How does a small helical protein grip a surface where exposed hydrophobic side chains lie among charges of both signs? This site on a bacterial ABM domain-containing protein spans a helix, strands and loops, and any polar group covered there gives up water and needs a partner in return. The binder is an 88-residue minibinder. Every structure and binding effect described here is computed rather than measured.

Target sequence: MSKVTLKGFILVPESELELVKNELVNHKRLTLEEAGCITFSVIQNSENPLRFDVYEEFTDKASFEQHQKRVKASHWGKVTVNVERHYEIFE

Starting binder: NLEEELEELLEILEPYKDEPHVAKIKSMSEEDALQAYASIINMAREGDPGLSFEEAMSYLYAFALRFPDDPEIVAELREVAEEMIANQ

Here is the predicted structure of the unmutated complex.
Amino acid sequence: MSKVTLKGFILVPESELELVKNELVNHKRLTLEEAGCITFSVIQNSENPLRFDVYEEFTDKASFEQHQKRVKASHWGKVTVNVERHYEIFE
Amino acid sequence: NLEEELEELLEILEPYKDEPHVAKIKSMSEEDALQAYASIINMAREGDPGLSFEEAMSYLYAFALRFPDDPEIVAELREVAEEMIANQ
């Protein structure tokens, strides 16, 4: 069994900040309902409001891949098309 | 005693139980369940808008069932549940 950890940050365009913040509430809720989600943290950086620091853990690779598939098809996926993602993934 | 404290906690949390959350937490390894516990407690105490009152309480119920023999966890679950109820 291999826990999957994702760490990093995202950079949100200023013009889309409020839209992304509003949808983040739904994205967190839906991610926490996933059976394989252990932790899910997305926190706005205190020094750069356009940066959100990300830390995620999933029970295994299959659960992480299910999460990625859901995210891609989700409203969060649509809202965040212009968000820069800077992630490291550890297995 | 711990059994009595756990019974009182479960009575507080019973209205919010969610079978899917119970099953999820039960299926995790102890290490993973403790990490999920820490994450939920932090979100609940900070008032993270991604975790509703009902969802938080349902996870507290799941953790009470997952760690019934840990007096520190039972006490913290009671404290957080009471804080959340007081803030409604």

Each variant is compared with the working design, the best so far, and substitutions always refer to the binder.

## D32M

Should we expect D32M to boost binding?

Prediction: No, expect little change. Binder Asp32, on helix 3, forms a salt bridge with target Lys3 and rests against Ile38. Methionine lies against both and also reaches target Thr59, so added packing may offset the lost charge pair. Aspartate stays.

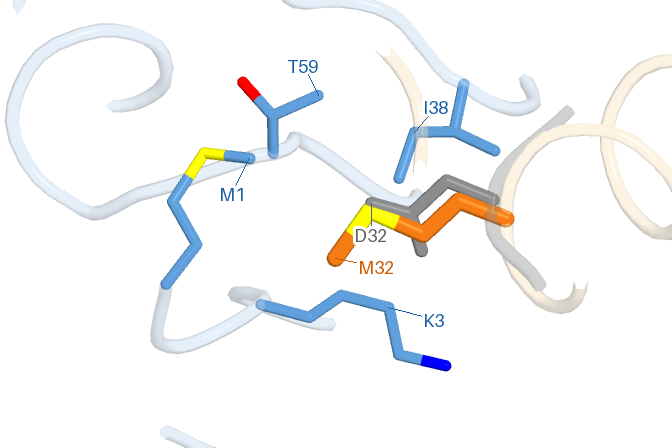
D32M near target Lys3, Ile38 and Thr59, with the old side chain gray, the new one orange and target residues blue. The close-ups each come from a single predicted structure, whose polar contacts are dashed; the text goes by what most predictions agree on, which may be fewer bonds.

## E31D

Is E31D expected to hurt binding?

Prediction: No, binding is essentially unchanged. Binder Glu31, on helix 3, only grazes target Lys3, and the shorter aspartate has no consistent partner. There seems little to lose, and glutamate stays.

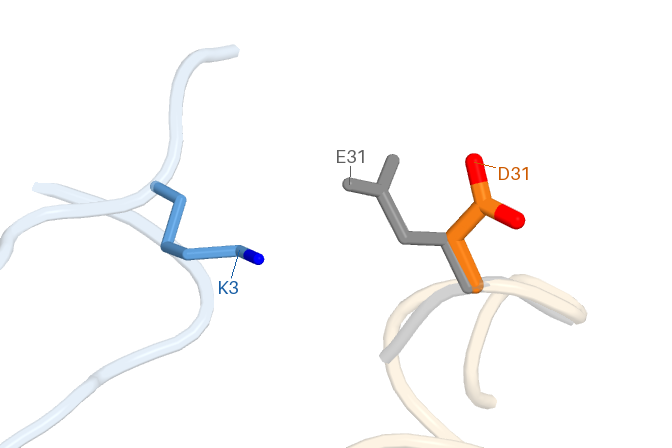
E31D beside target Lys3.

## H21L

Does H21L gain or lose predicted affinity?

Prediction: It loses affinity. Binder His21, on helix 2, hydrogen-bonds to target Glu33. With leucine, the binder cannot be placed reliably, perhaps because a hydrocarbon offers that carboxylate no donor.

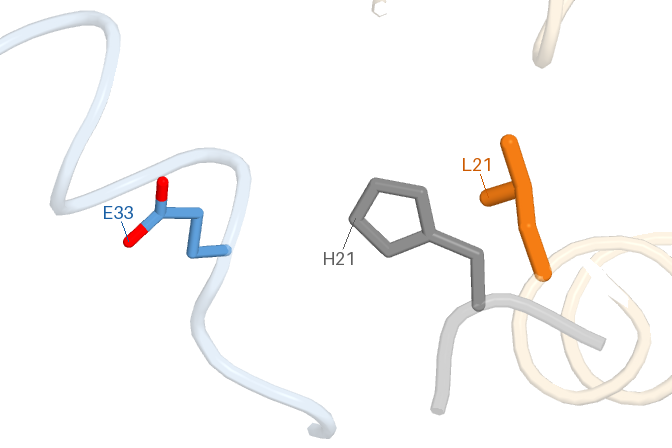
H21L beside target Glu33.

## L51G

Does L51G weaken modelled binding?

Prediction: Yes, greatly. Binder Leu51 sits in a loop and merely brushes target Leu32, yet glycine leaves the bound arrangement uncertain. So light a contact hardly explains the loss; leucine may help shape the loop.

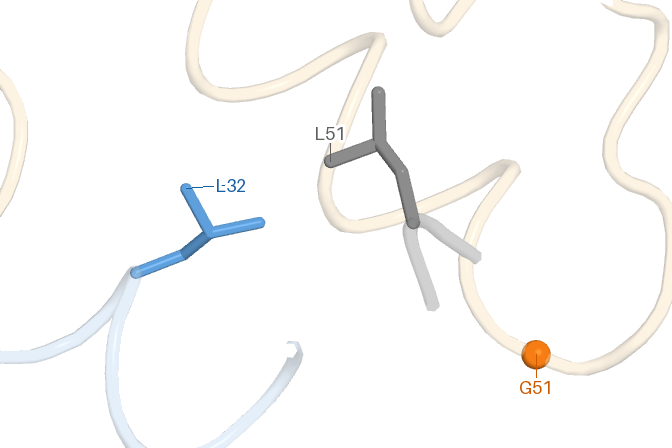
L51G overlaid on the working design's pose, beside target Leu32.

## D32G

How would you characterise the impact of D32G on the modelled bound state?

Prediction: It is strongly destabilised. Glycine removes the side chain that meets target Lys3 and Ile38, and no convincing complex emerges. Unlike methionine, it presumably offers nothing in exchange for the salt bridge, and it may also loosen helix 3.

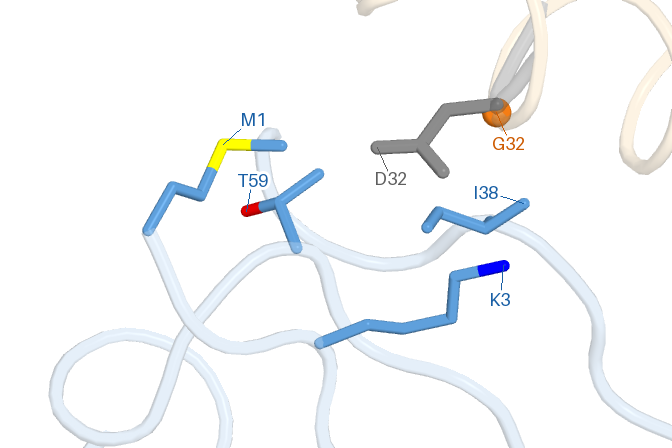
D32G overlaid on the working design's pose, near target Lys3, Ile38 and Thr59.

## K24R

Is K24R worth synthesising if the goal is tighter binding?

Prediction: No, it is expected to bind far worse. Binder Lys24, on helix 2, hydrogen-bonds to the backbone of target Leu32, Glu34 and Cys37 and leans on Ala35. Arginine keeps the charge but finds no dependable fit. Its broad, flat guanidinium probably cannot replace a compact ammonium group among these carbonyls.

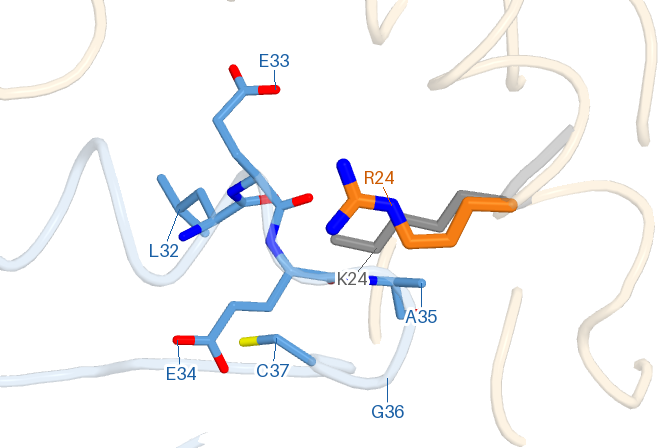
K24R overlaid on the working design's pose, with target Leu32 through Cys37.

## H21E

Should we expect H21E to boost binding?

Prediction: No, expect a decline. The binder's hydrogen-bond partner for target Glu33 becomes another acid. The new contacts are uncertain, but repulsion between carboxylates is a plausible cause.

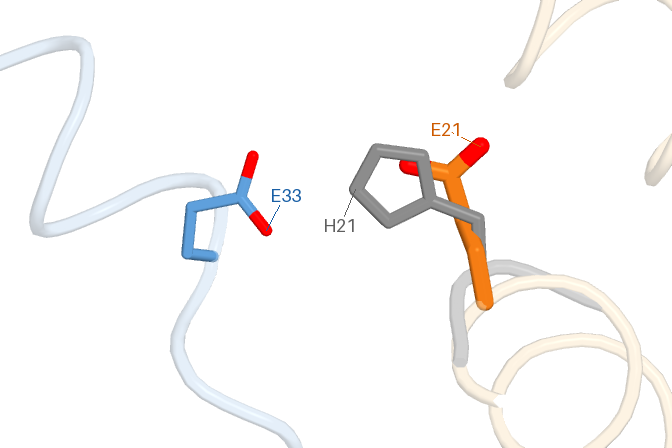
H21E overlaid on the working design's pose, beside target Glu33.

## Q35R

Is Q35R expected to hurt binding?

Prediction: No, it helps greatly. Binder Gln35, on helix 3, only skims target Lys3, Ile38, Thr39 and Glu57. Arginine lies against target Glu57, forms a salt bridge with it and hydrogen-bonds to Tyr55, apparently outweighing the nearby positive charge of Lys3. Q35R enters the working design.

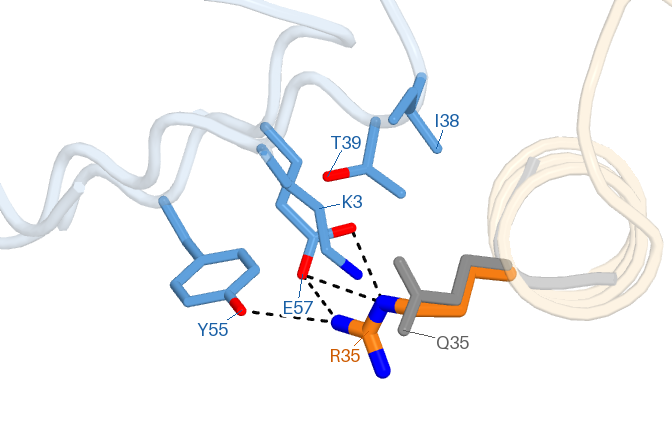
Q35R among target Lys3, Tyr55 and Glu57.

## M28Y

Does M28Y gain or lose predicted affinity?

Prediction: It gains a great deal. Binder Met28, in a loop, rests on target Ile38. Tyrosine keeps that contact, adds target Thr59 and hydrogen-bonds to the backbone of Ala35 and Cys37. A ring tipped with a hydroxyl seems well matched to a hydrophobic patch edged by exposed backbone. Binder Glu31 also gains a salt bridge to target Lys3. M28Y is carried forward.

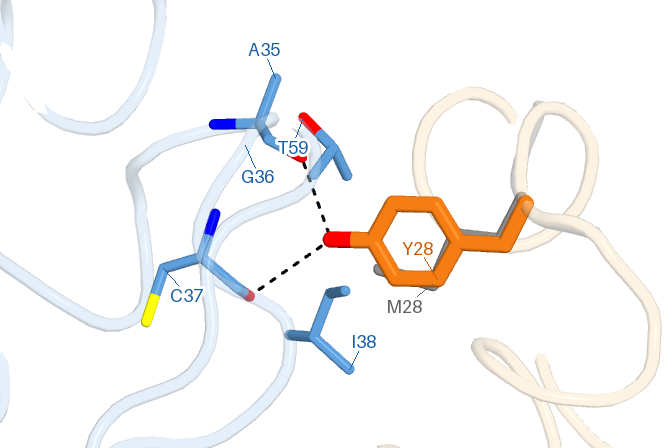
M28Y among target Ala35, Cys37, Ile38 and Thr59.

## G50E

Does G50E weaken modelled binding?

Prediction: Yes, severely. Binder Gly50, in a loop, passes lightly over Val25, Lys28, Arg29 and Leu32 on the target helix. Despite the positive charges nearby, glutamate gives no well-defined complex. The loop may lack room for a side chain or need glycine's backbone angles.

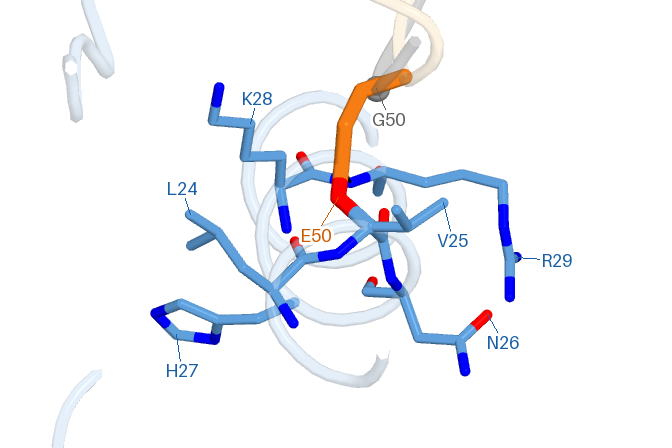
G50E near target Val25, Lys28 and Arg29.

## D32F

What does D32F do to the modelled bound state?

Prediction: It destabilises it sharply. Phenylalanine cannot keep aspartate's salt bridge to target Lys3, and the binder's placement becomes unclear. Since flexible methionine is tolerated in the starting design, the likelier problem is a rigid ring crowding target Ile38.

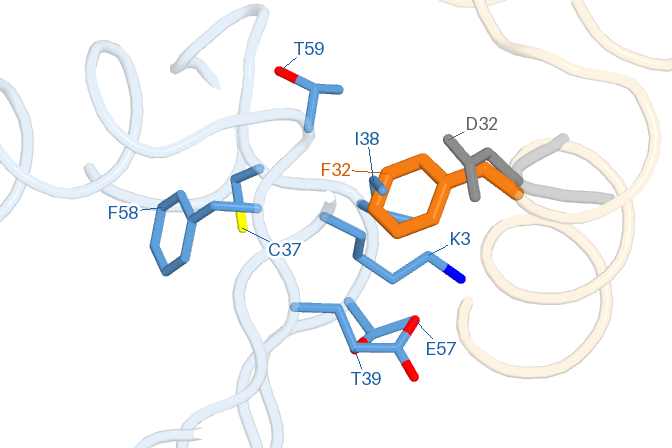
D32F overlaid on the working design's pose, near target Lys3, Ile38 and Thr59.

## K24L

Is K24L worth making for tighter binding?

Prediction: No, expect much weaker binding. Leucine cannot donate lysine's hydrogen bonds to the target backbone, and no reliable arrangement results. Together with K24R, this suggests that the site needs both lysine's shape and its charged tip.

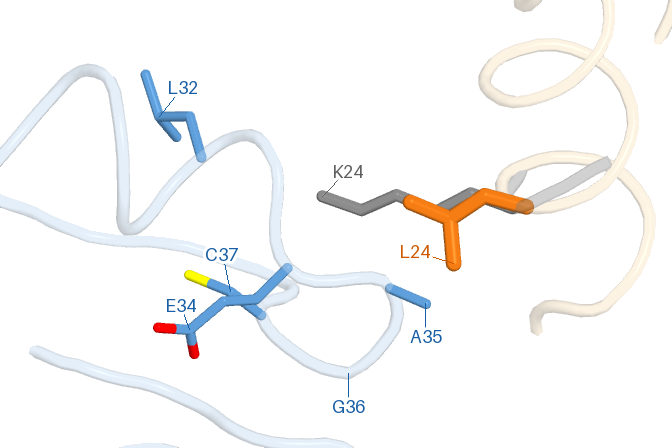
K24L overlaid on the working design's pose, near target Leu32, Glu34 and Cys37.

## R35I

Should we expect R35I to boost binding?

Prediction: No, a decline is likely. Isoleucine sits against target Ile38, Thr39 and Glu57 but gives up arginine's polar links to Tyr55 and Glu57. Binder Ser39 gains a hydrogen bond to target Thr39, while binder Glu31 loses its salt bridge. Packing seems a poor trade in this charged corner.

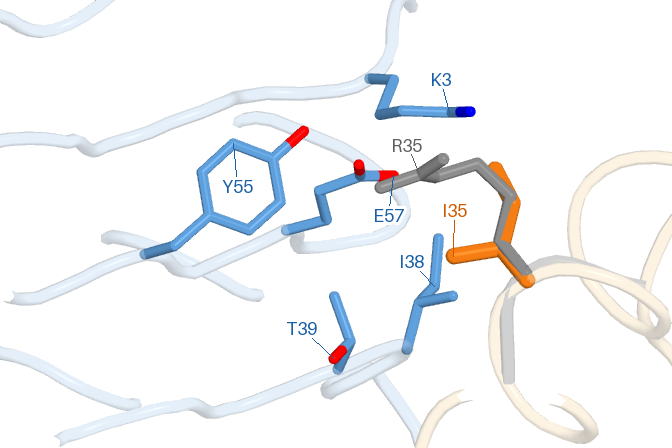
R35I among target Ile38, Thr39, Tyr55 and Glu57.

## L51S

Is L51S expected to hurt binding?

Prediction: Yes, badly. Serine replaces the leucine that brushes target Leu32, leaving the docking in doubt. As with glycine, the contact alone explains little; the binder loop may depend on hydrophobic bulk here.

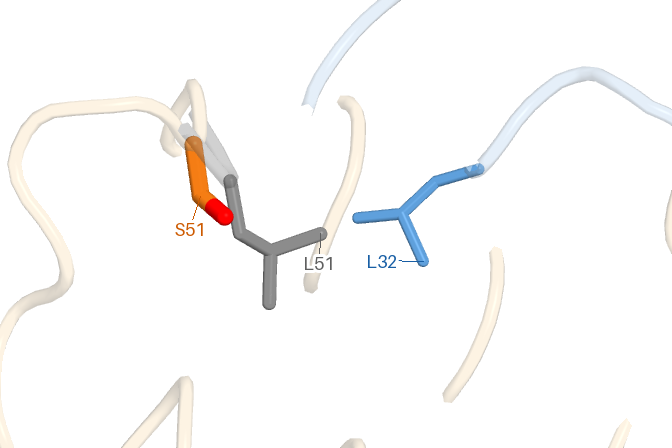
L51S overlaid on the working design's pose, beside target Leu32.

## A36L

Does A36L gain or lose predicted affinity?

Prediction: It loses heavily. Binder Ala36, on helix 3, sets its methyl group against target Ile38. Leucine yields no trustworthy fit, probably because a larger side chain holds the surfaces apart.

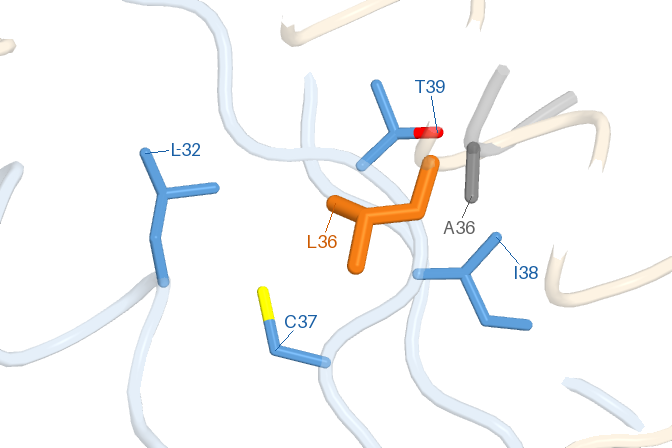
A36L overlaid on the working design's pose, near target Leu32, Ile38 and Thr39.

## H21K

Does H21K weaken modelled binding?

Prediction: Yes, by a wide margin. In the current working design, binder His21 has no persistent target contact, and lysine makes none either, even with target Glu33. The contacts do not explain this loss.

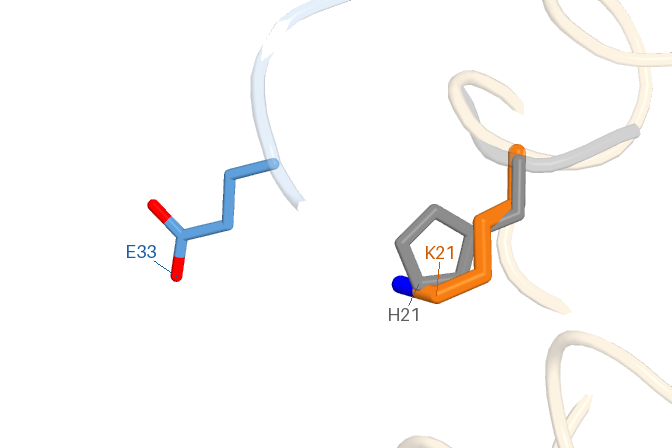
H21K beside target Glu33.

## H21R

How does H21R affect the modelled bound state?

Prediction: The bound state is destabilised. Where histidine has no steady partner, arginine makes glancing contact with target Leu32 and Glu33, and binder Glu31 loses its salt bridge to target Lys3. The cause is unclear, but hydrophobic, acidic and basic replacements all fall short, hinting that histidine's shape matters.

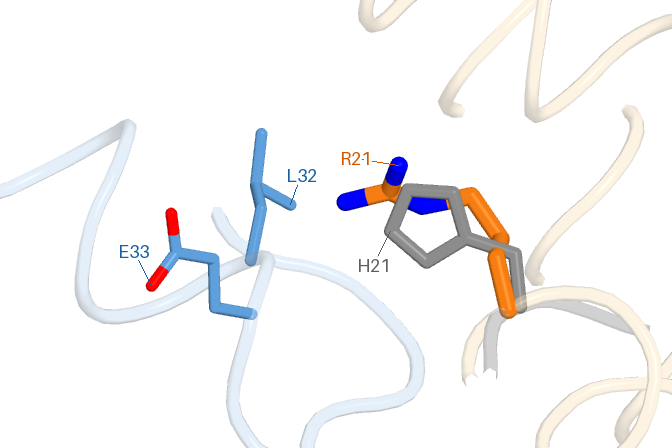
H21R near target Leu32 and Glu33.

## E55Q

Is E55Q worth synthesising for tighter binding?

Prediction: Yes, it is expected to bind better. Binder Glu55, on helix 4, sits near the like charge of target Glu33. Glutamine hydrogen-bonds to that acid and to the backbone of target Arg29, which it also rests against. The gain probably comes from turning repulsion into attraction.

Elsewhere, binder His21 and Lys24 settle against target Glu33 and Glu34, respectively. The improvement holds although binder Asp18 now approaches target Glu33 and binder Glu31 loses its salt bridge. E55Q joins the working design.

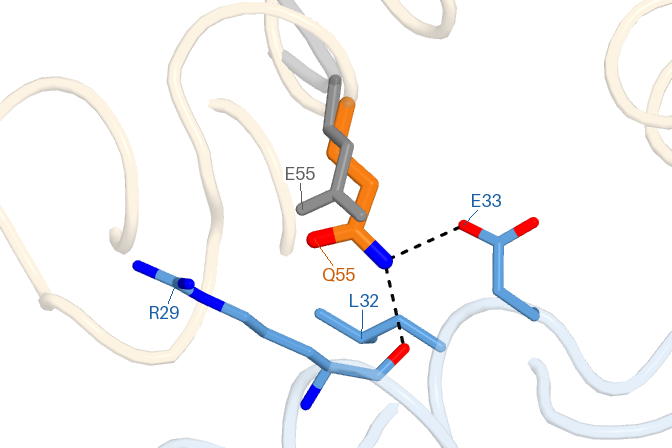
E55Q among target Arg29, Leu32 and Glu33.

## R35E

Should we expect R35E to boost binding?

Prediction: No, expect about the same. Arginine pairs with target Glu57 while sitting near Lys3; glutamate pairs with Lys3 while sitting near Glu57. With either charge finding a partner, the exchange seems to balance, even without the hydrogen bond to target Tyr55. Arginine stays.

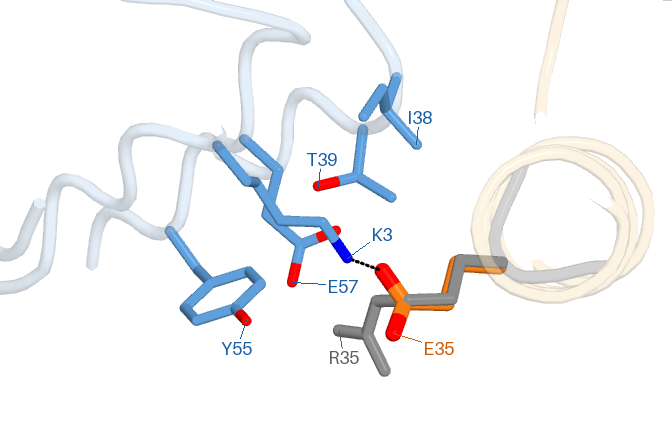
R35E among target Lys3, Tyr55 and Glu57.

## What does this target want?

The best design overall is Q35R/M28Y/E55Q, predicted to bind far better than the start, with a confidently modelled interface.

Final binder: NLEEELEELLEILEPYKDEPHVAKIKSYSEEDALRAYASIINMAREGDPGLSFEQAMSYLYAFALRFPDDPEIVAELREVAEEMIANQ

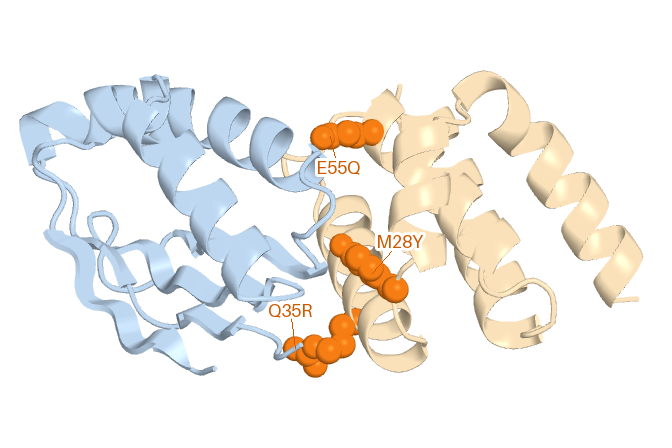
The final complex, with the target pale blue, the binder pale orange and the Q35R/M28Y/E55Q side chains as orange spheres.

The predictions favour side chains that satisfy the target's exposed backbone: binder Lys24 and Tyr28 along the target loop, and neutral Gln55 rather than an acid against the target helix. Binder Tyr59 also bonds to the backbone of target Leu32, though no variant tests it. Binder position 35 does best with a charge, of either sign, between target Lys3 and Glu57.

Around target Ile38, the predictions favour a small residue at binder position 36 and aspartate or methionine at 32, and disfavour leucine at 36 and glycine or phenylalanine at 32. They also favour keeping binder His21, Gly50 and Leu51, which in the final complex meet target Glu33, Arg29 and Leu32, respectively. Every replacement tried at these positions, or at binder Lys24, lowers predicted binding, even where the original contact looks slight.